# Reading a nanobody interface, one side chain at a time

Our target is a DUF2283 domain-containing protein from unclassified Desulfobacteraceae, and the sequence we use may be a single domain of it. The site is a patch of beta strands and neighbouring loops, where hydrophobic side chains lie among charged ones.

Here is the target: MNNHPVYSHDRKGDILYISFSPGEKEKTAVKLTYDILLRFNRAEKRAIGITILNYSDMIKITERRQQNYYIPLDGLDDLEPDWQEDVIETLKRPPANYEVEFAVDNVMGPSVRFEHFDSFLIQEKTQRMAA

And here is our starting binder, a nanobody of 116 residues: EVQLQASGGGLVQAGGSLRLSCAASRSIDDFLRVGWYRQAPGKQRELVASIIDDDITHYPDSVKGRFAISRDNAENTVYLQMNSLKPEDTAVYYCNTITYDLEHFWGQGTQVTVSS

Numbering runs sequentially along each chain and follows no antibody scheme. All the structures and binding effects we discuss are computed predictions, with nothing measured in a laboratory. Each trial modifies the best design so far, which I call the parent, and I invite you to guess each outcome as we go.

## Trial 1: L32N and N96K

We begin with L32N in CDR1 and N96K in CDR3, two of the nanobody's binding loops. Leu32 rests against the target's Tyr17 and Arg39, while Asn96 hydrogen-bonds to its Asp10.

Predicted affinity decreases, and the model cannot place the variant with confidence. Lost hydrophobic packing or a poorly fitting lysine could be responsible, but we cannot separate them. We keep the starting design.

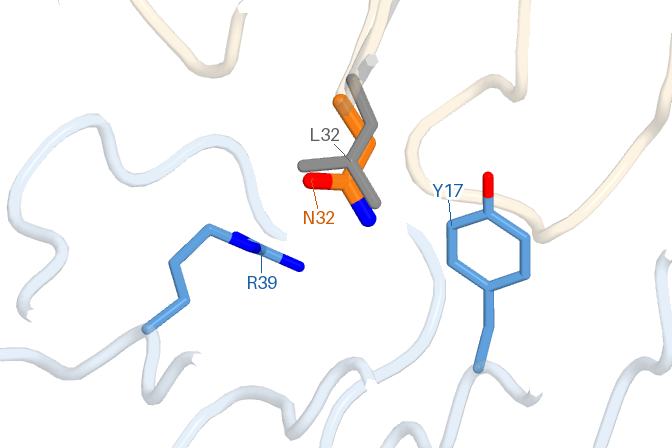
L32N beside target Tyr17 and Arg39, with the old side chain in gray, the new one in orange and target residues in blue. Throughout, dashed lines are the polar contacts of just the one model drawn; the text counts only contacts that most of the models share.

## Trial 2: L32F

Now take L32F alone, which puts an aromatic ring where leucine meets target Tyr17 and Arg39.

By the model, this variant is less likely to bind, so we discard it. There is no reliable pose to inspect. Since phenylalanine is also hydrophobic, I suspect that size or shape matters here.

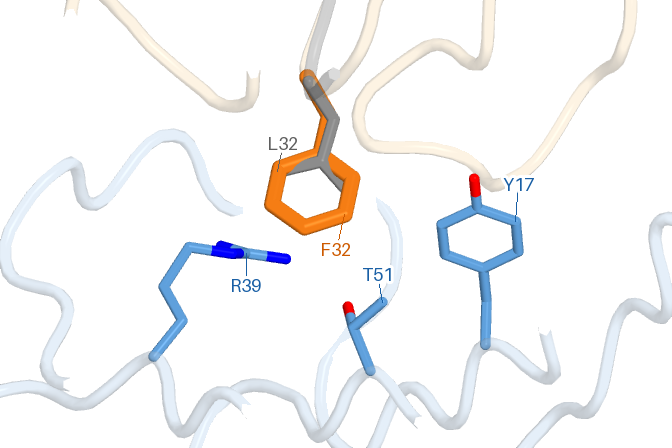
L32F with target Tyr17, Arg39 and Thr51.

## Trial 3: N96I

N96I replaces the CDR3 asparagine that hydrogen-bonds to target Asp10 with a branched hydrocarbon.

Predicted binding is weaker, and the parent stays. The binding geometry is uncertain, but isoleucine's side chain cannot donate a hydrogen bond, so it may leave the target's carboxylate short of a partner.

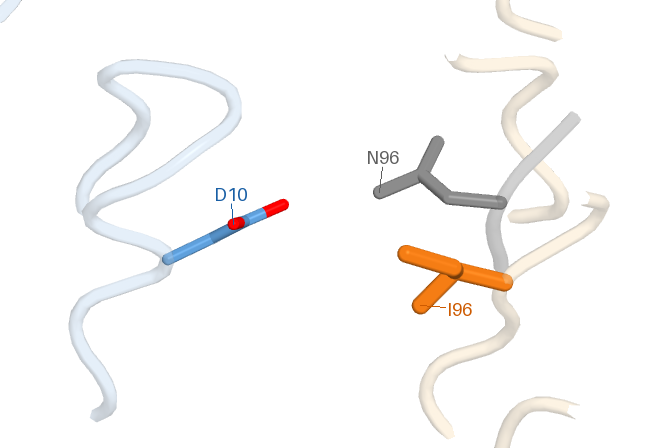
N96I with target Asp10.

## Trial 4: Y100E

Further along CDR3, Tyr100 lies against the target's Gly23, Lys25 and Arg39, and its backbone hydrogen-bonds to that of Gly23. Y100E offers those basic neighbours a negative charge.

The predicted effect is negative, and no dependable pose emerges. Perhaps charge attraction cannot replace a broad ring lying along the lysine and arginine side chains. Tyrosine stays.

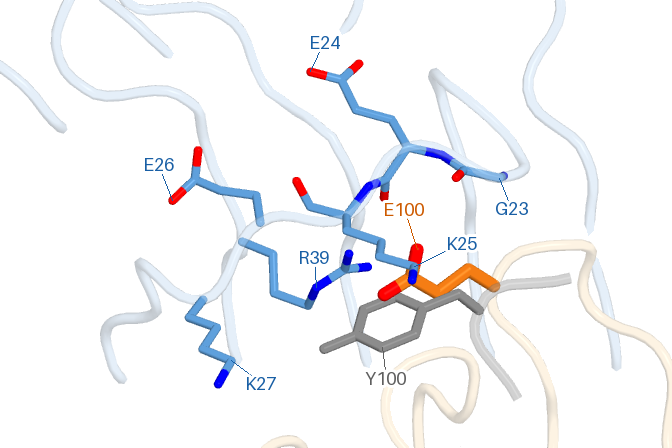
Y100E with the target loop from Gly23 to Lys27, and Arg39.

## Trial 5: H104S

His104, also in CDR3, hydrogen-bonds to target Ser8 and touches Asp10 and Tyr17. H104S makes it much smaller but keeps it polar.

Predicted affinity is essentially unchanged. The serine hydrogen-bonds to target Asp10, and the binder's Leu102 now reaches target Tyr17, which may compensate for the missing ring. We do not carry the substitution forward.

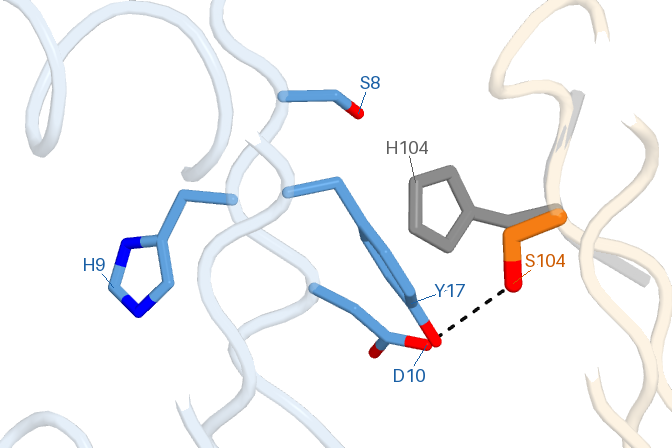
H104S with target Ser8, His9, Asp10 and Tyr17.

## Trial 6: Y100Q

With Y100Q, a neutral amide replaces the ring that lies against target Gly23, Lys25 and Arg39.

The model finds this nanobody less likely to bind and leaves its placement unresolved. So glutamate's charge is probably only part of the story at most, since both substitutions remove the ring. We keep the parent.

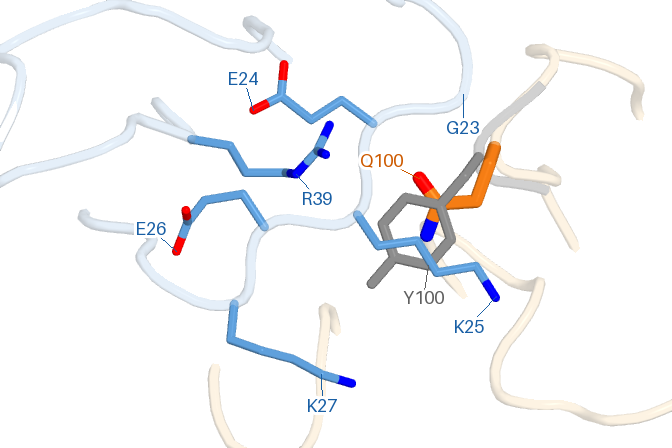
Y100Q laid onto the parent's pose, with target Gly23 to Lys27, and Arg39.

## Trial 7: D30T

Over in CDR1, Asp30 forms a salt bridge with target Lys25. D30T swaps it for an uncharged, branched side chain.

Predicted affinity decreases, so aspartate stays. Losing the charge pair is a natural explanation, although we have no trustworthy structure to check it against.

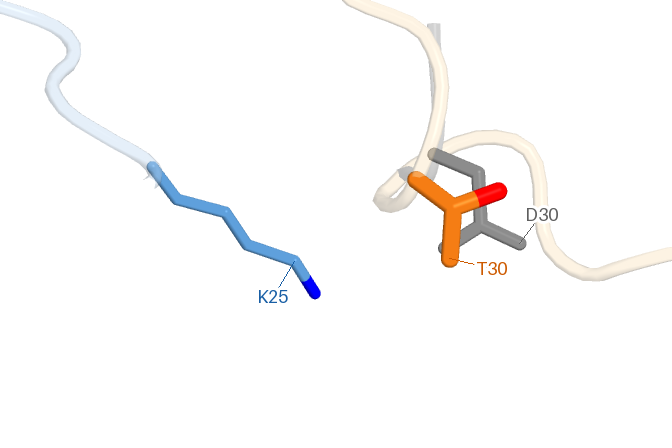
D30T with target Lys25.

## Trial 8: Y59I

Y59I takes us to CDR2, where Tyr59 uses its backbone to hydrogen-bond to target Tyr34.

The predicted effect is neutral, and the parent stands. Isoleucine makes no lasting contact with the target, and the binder's Arg45 is no longer near the like charge of target Lys12. This position may simply be peripheral.

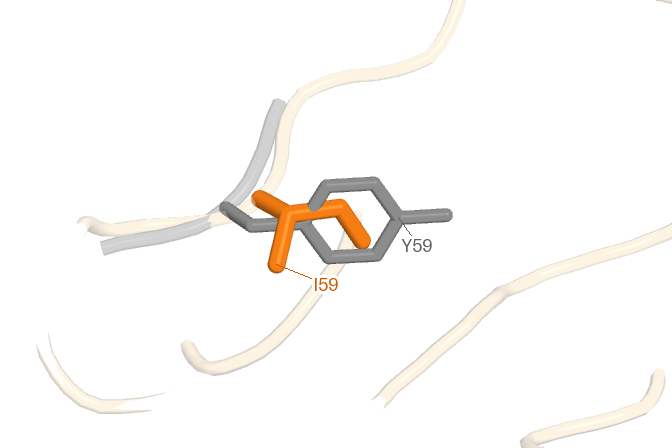
Y59I with the old binder laid onto the new pose, and no target residue close enough to draw.

## Trial 9: I56F

Ile56, also in CDR2, sits against Ala29 and Lys31 in a target strand. I56F gives it a larger, flatter side chain.

Predicted binding is stronger, and this becomes our parent. Phenylalanine keeps those neighbours and also reaches target Leu37, so it probably covers this nonpolar patch more fully. Elsewhere, the binder's Leu102 gains contact with target Tyr17, and its Arg45 is no longer close to target Lys12.

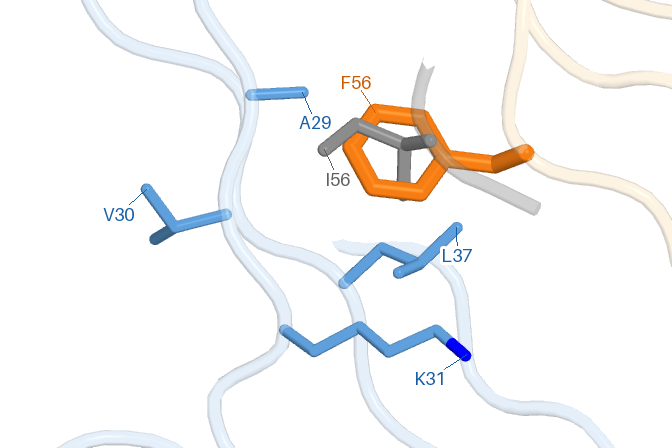
I56F with target Ala29, Val30, Lys31 and Leu37.

## Trial 10: Y100F

In this parent, Tyr100 contacts target Gly23, Glu24, Lys25 and Arg39. Y100F removes only its hydroxyl.

Predicted affinity holds about level. Phenylalanine preserves that packing and the backbone hydrogen bond, while the binder's Leu102 picks up target Tyr7. The hydroxyl looks dispensable, but we continue with tyrosine.

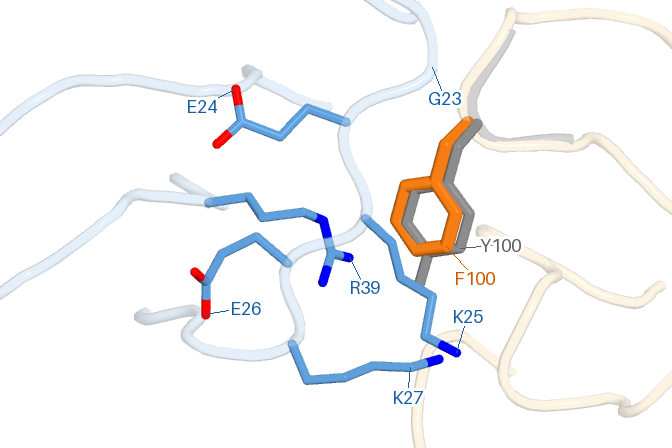
Y100F with target Gly23 to Lys27, and Arg39.

## Trial 11: Y100E

What about Y100E now that the binder carries Phe56? A carboxylate again replaces the ring lying along target Gly23 to Lys25, and Arg39.

Predicted binding is far weaker, and the model settles on no convincing arrangement. Set beside the phenylalanine result, this suggests that the aromatic surface is what counts. The parent is unchanged.

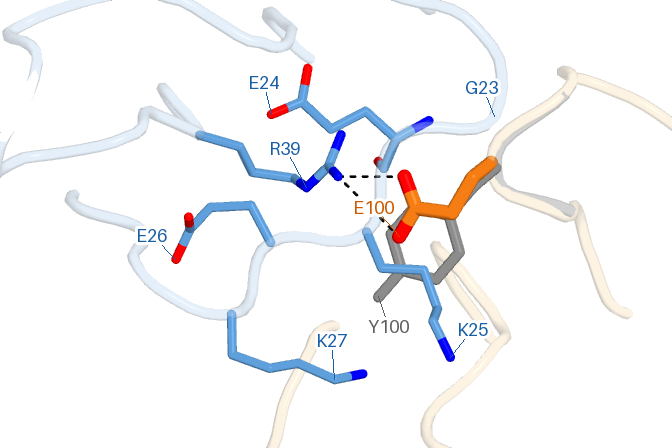
Y100E beside target Arg39 and the stretch from Gly23 to Lys27.

## Trial 12: D53L and I98L

Here D53L in CDR2 comes with I98L in CDR3. Asp53, salt-bridged to target Lys27 in the starting design, simply rests against it in this parent. Ile98 touches target Tyr17.

Predicted affinity increases greatly, and both substitutions enter the parent. Leu53 contacts target Lys27 and Arg39, plausibly using the hydrocarbon stretches of their side chains, while Leu98 stays on Tyr17. The binder's framework Leu47 gains a backbone hydrogen bond with target Lys12, though its Leu32 loses target Tyr17 and its Arg33 loses target Ile15. The interface seems to resettle, and we cannot credit either leucine alone.

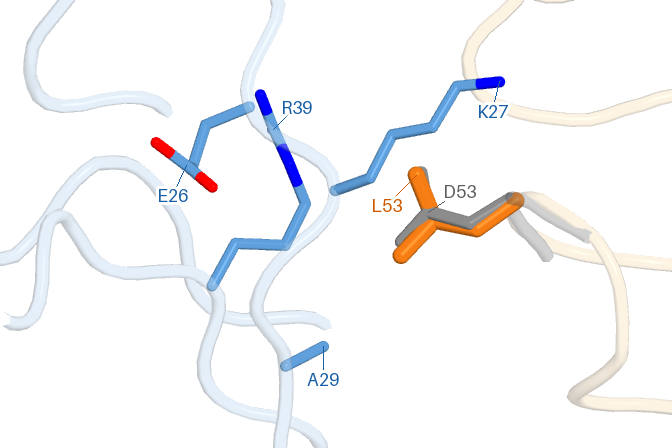
D53L with target Glu26, Lys27, Ala29 and Arg39.

## Trial 13: D30S and R33W

Both D30S and R33W remove a charge from CDR1. Asp30 pairs with target Lys25, while Arg33 now forms a salt bridge with target Asp10 and a hydrogen bond with Tyr17.

The predicted effect is negative, and we keep neither. Serine only grazes Lys25, and tryptophan leans on target Ile15. The binder's Ile52 gains target Thr51, but its Leu47 loses the backbone bond and its Tyr100 loses target Glu24. Lost charge pairing, tryptophan's bulk or both could explain the result.

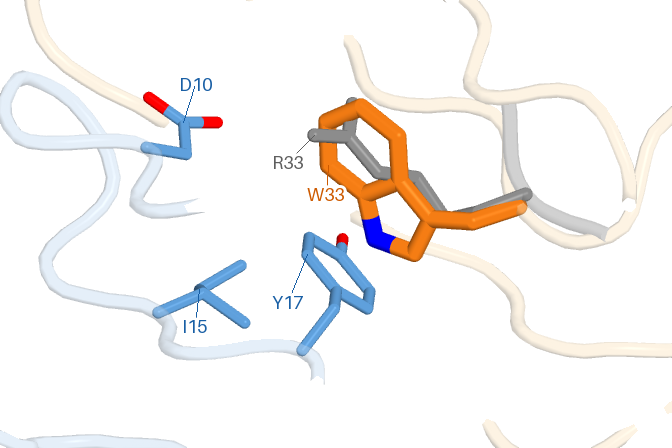
R33W with target Asp10, Ile15 and Tyr17.

## Trial 14: D30G and L32P

Staying in CDR1, we combine D30G and L32P. Asp30 has its salt bridge to target Lys25, and Leu32 lies against target Arg39.

By the model, this variant is far less likely to bind, and we drop it. Neither new residue holds a consistent contact with the target. Glycine loosens a backbone and proline constrains it, so the loop's shape may suffer too.

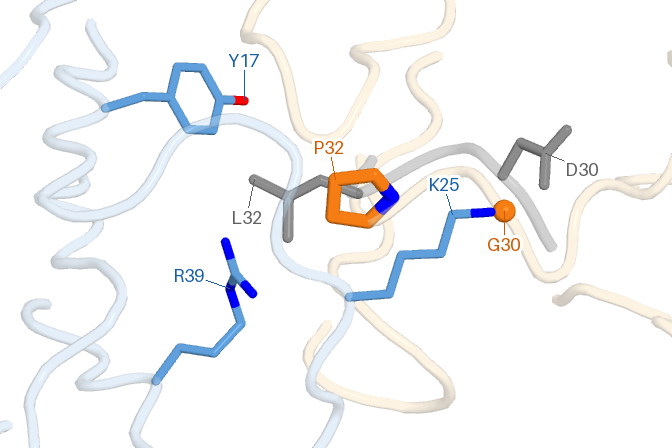
L32P and D30G with target Tyr17, Lys25 and Arg39.

## Trial 15: Y100F

We revisit Y100F, now with Leu53 and Leu98 in the binder. Tyrosine still lies along target Gly23, Glu24, Lys25 and Arg39.

Predicted binding is much the same, so tyrosine remains. Phenylalanine reproduces its contacts, again pointing to the ring. Meanwhile, target Lys27 trades a salt bridge with the binder's Asp54 for a hydrogen bond to the backbone of binder Asp29.

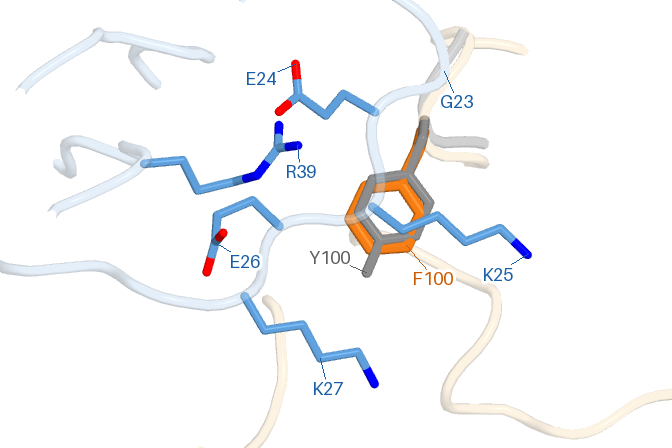
Y100F beside target Arg39 and the loop from Gly23 to Lys27.

## Trial 16: D29L

In the parent, Asp29 of CDR1 forms a salt bridge with target Lys27. D29L makes this position hydrophobic.

We see little change in predicted affinity and retain the parent. Leucine just brushes Lys27, the binder's Ile52 gains target Thr51, and its Leu47 loses the backbone bond to target Lys12. This salt bridge seems expendable, perhaps because the binder's Asp54 also pairs with that lysine.

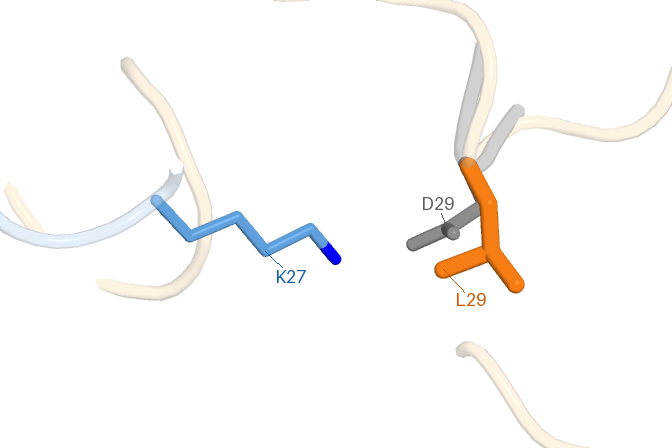
D29L with target Lys27.

## Trial 17: R33A

R33A cuts a CDR1 side chain back to a methyl group. The arginine makes a salt bridge with target Asp10 and a hydrogen bond with Tyr17.

The predicted effect is positive, and we adopt the substitution. Alanine nestles against target Tyr17, and the binder's Leu32 regains that ring, although its Arg26 comes near the like charge of target Lys25. My reading is that a small residue lets the loop fit more closely, which is compatible with the earlier result for the pair containing bulky tryptophan.

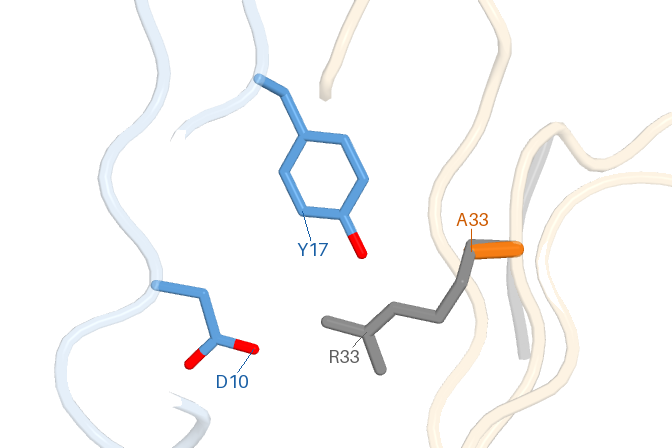
R33A with target Asp10 and Tyr17.

## What this target asks of a binder

Our best design carries R33A, D53L, I56F and I98L. Its predicted binding is far stronger than the starting design's, and the model is confident about the interface.

Here is its sequence: EVQLQASGGGLVQAGGSLRLSCAASRSIDDFLAVGWYRQAPGKQRELVASIILDDFTHYPDSVKGRFAISRDNAENTVYLQMNSLKPEDTAVYYCNTLTYDLEHFWGQGTQVTVSS

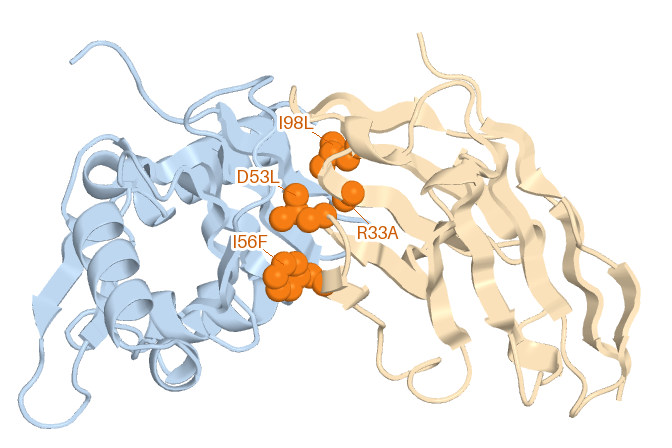
The whole final complex, with the target in pale blue, the binder in pale orange and side chains that differ from the start as orange spheres.

So what should you take away? The predictions favor well-fitted hydrophobic packing, even beside charged target residues. They favor an aromatic ring at binder position 100, either tyrosine or phenylalanine, against the target's Gly23 loop and Arg39, and phenylalanine at 56 over target Ala29, Lys31 and Leu37. Around target Tyr17, they prefer leucine at binder position 32 and a small alanine at 33. Leucines at 53 and 98 are supported only as a pair.

Polar contacts appear unequal in value. The model favors keeping binder Asp30 opposite target Lys25, and asparagine at 96, although that residue has no direct target contact in the final complex. Binder positions 29, 59 and 104 tolerate the substitutions tried. Going by these predictions, avoid glutamate or glutamine at 100, phenylalanine at 32, isoleucine at 96, removing the charge at 30, and especially glycine at 30 combined with proline at 32.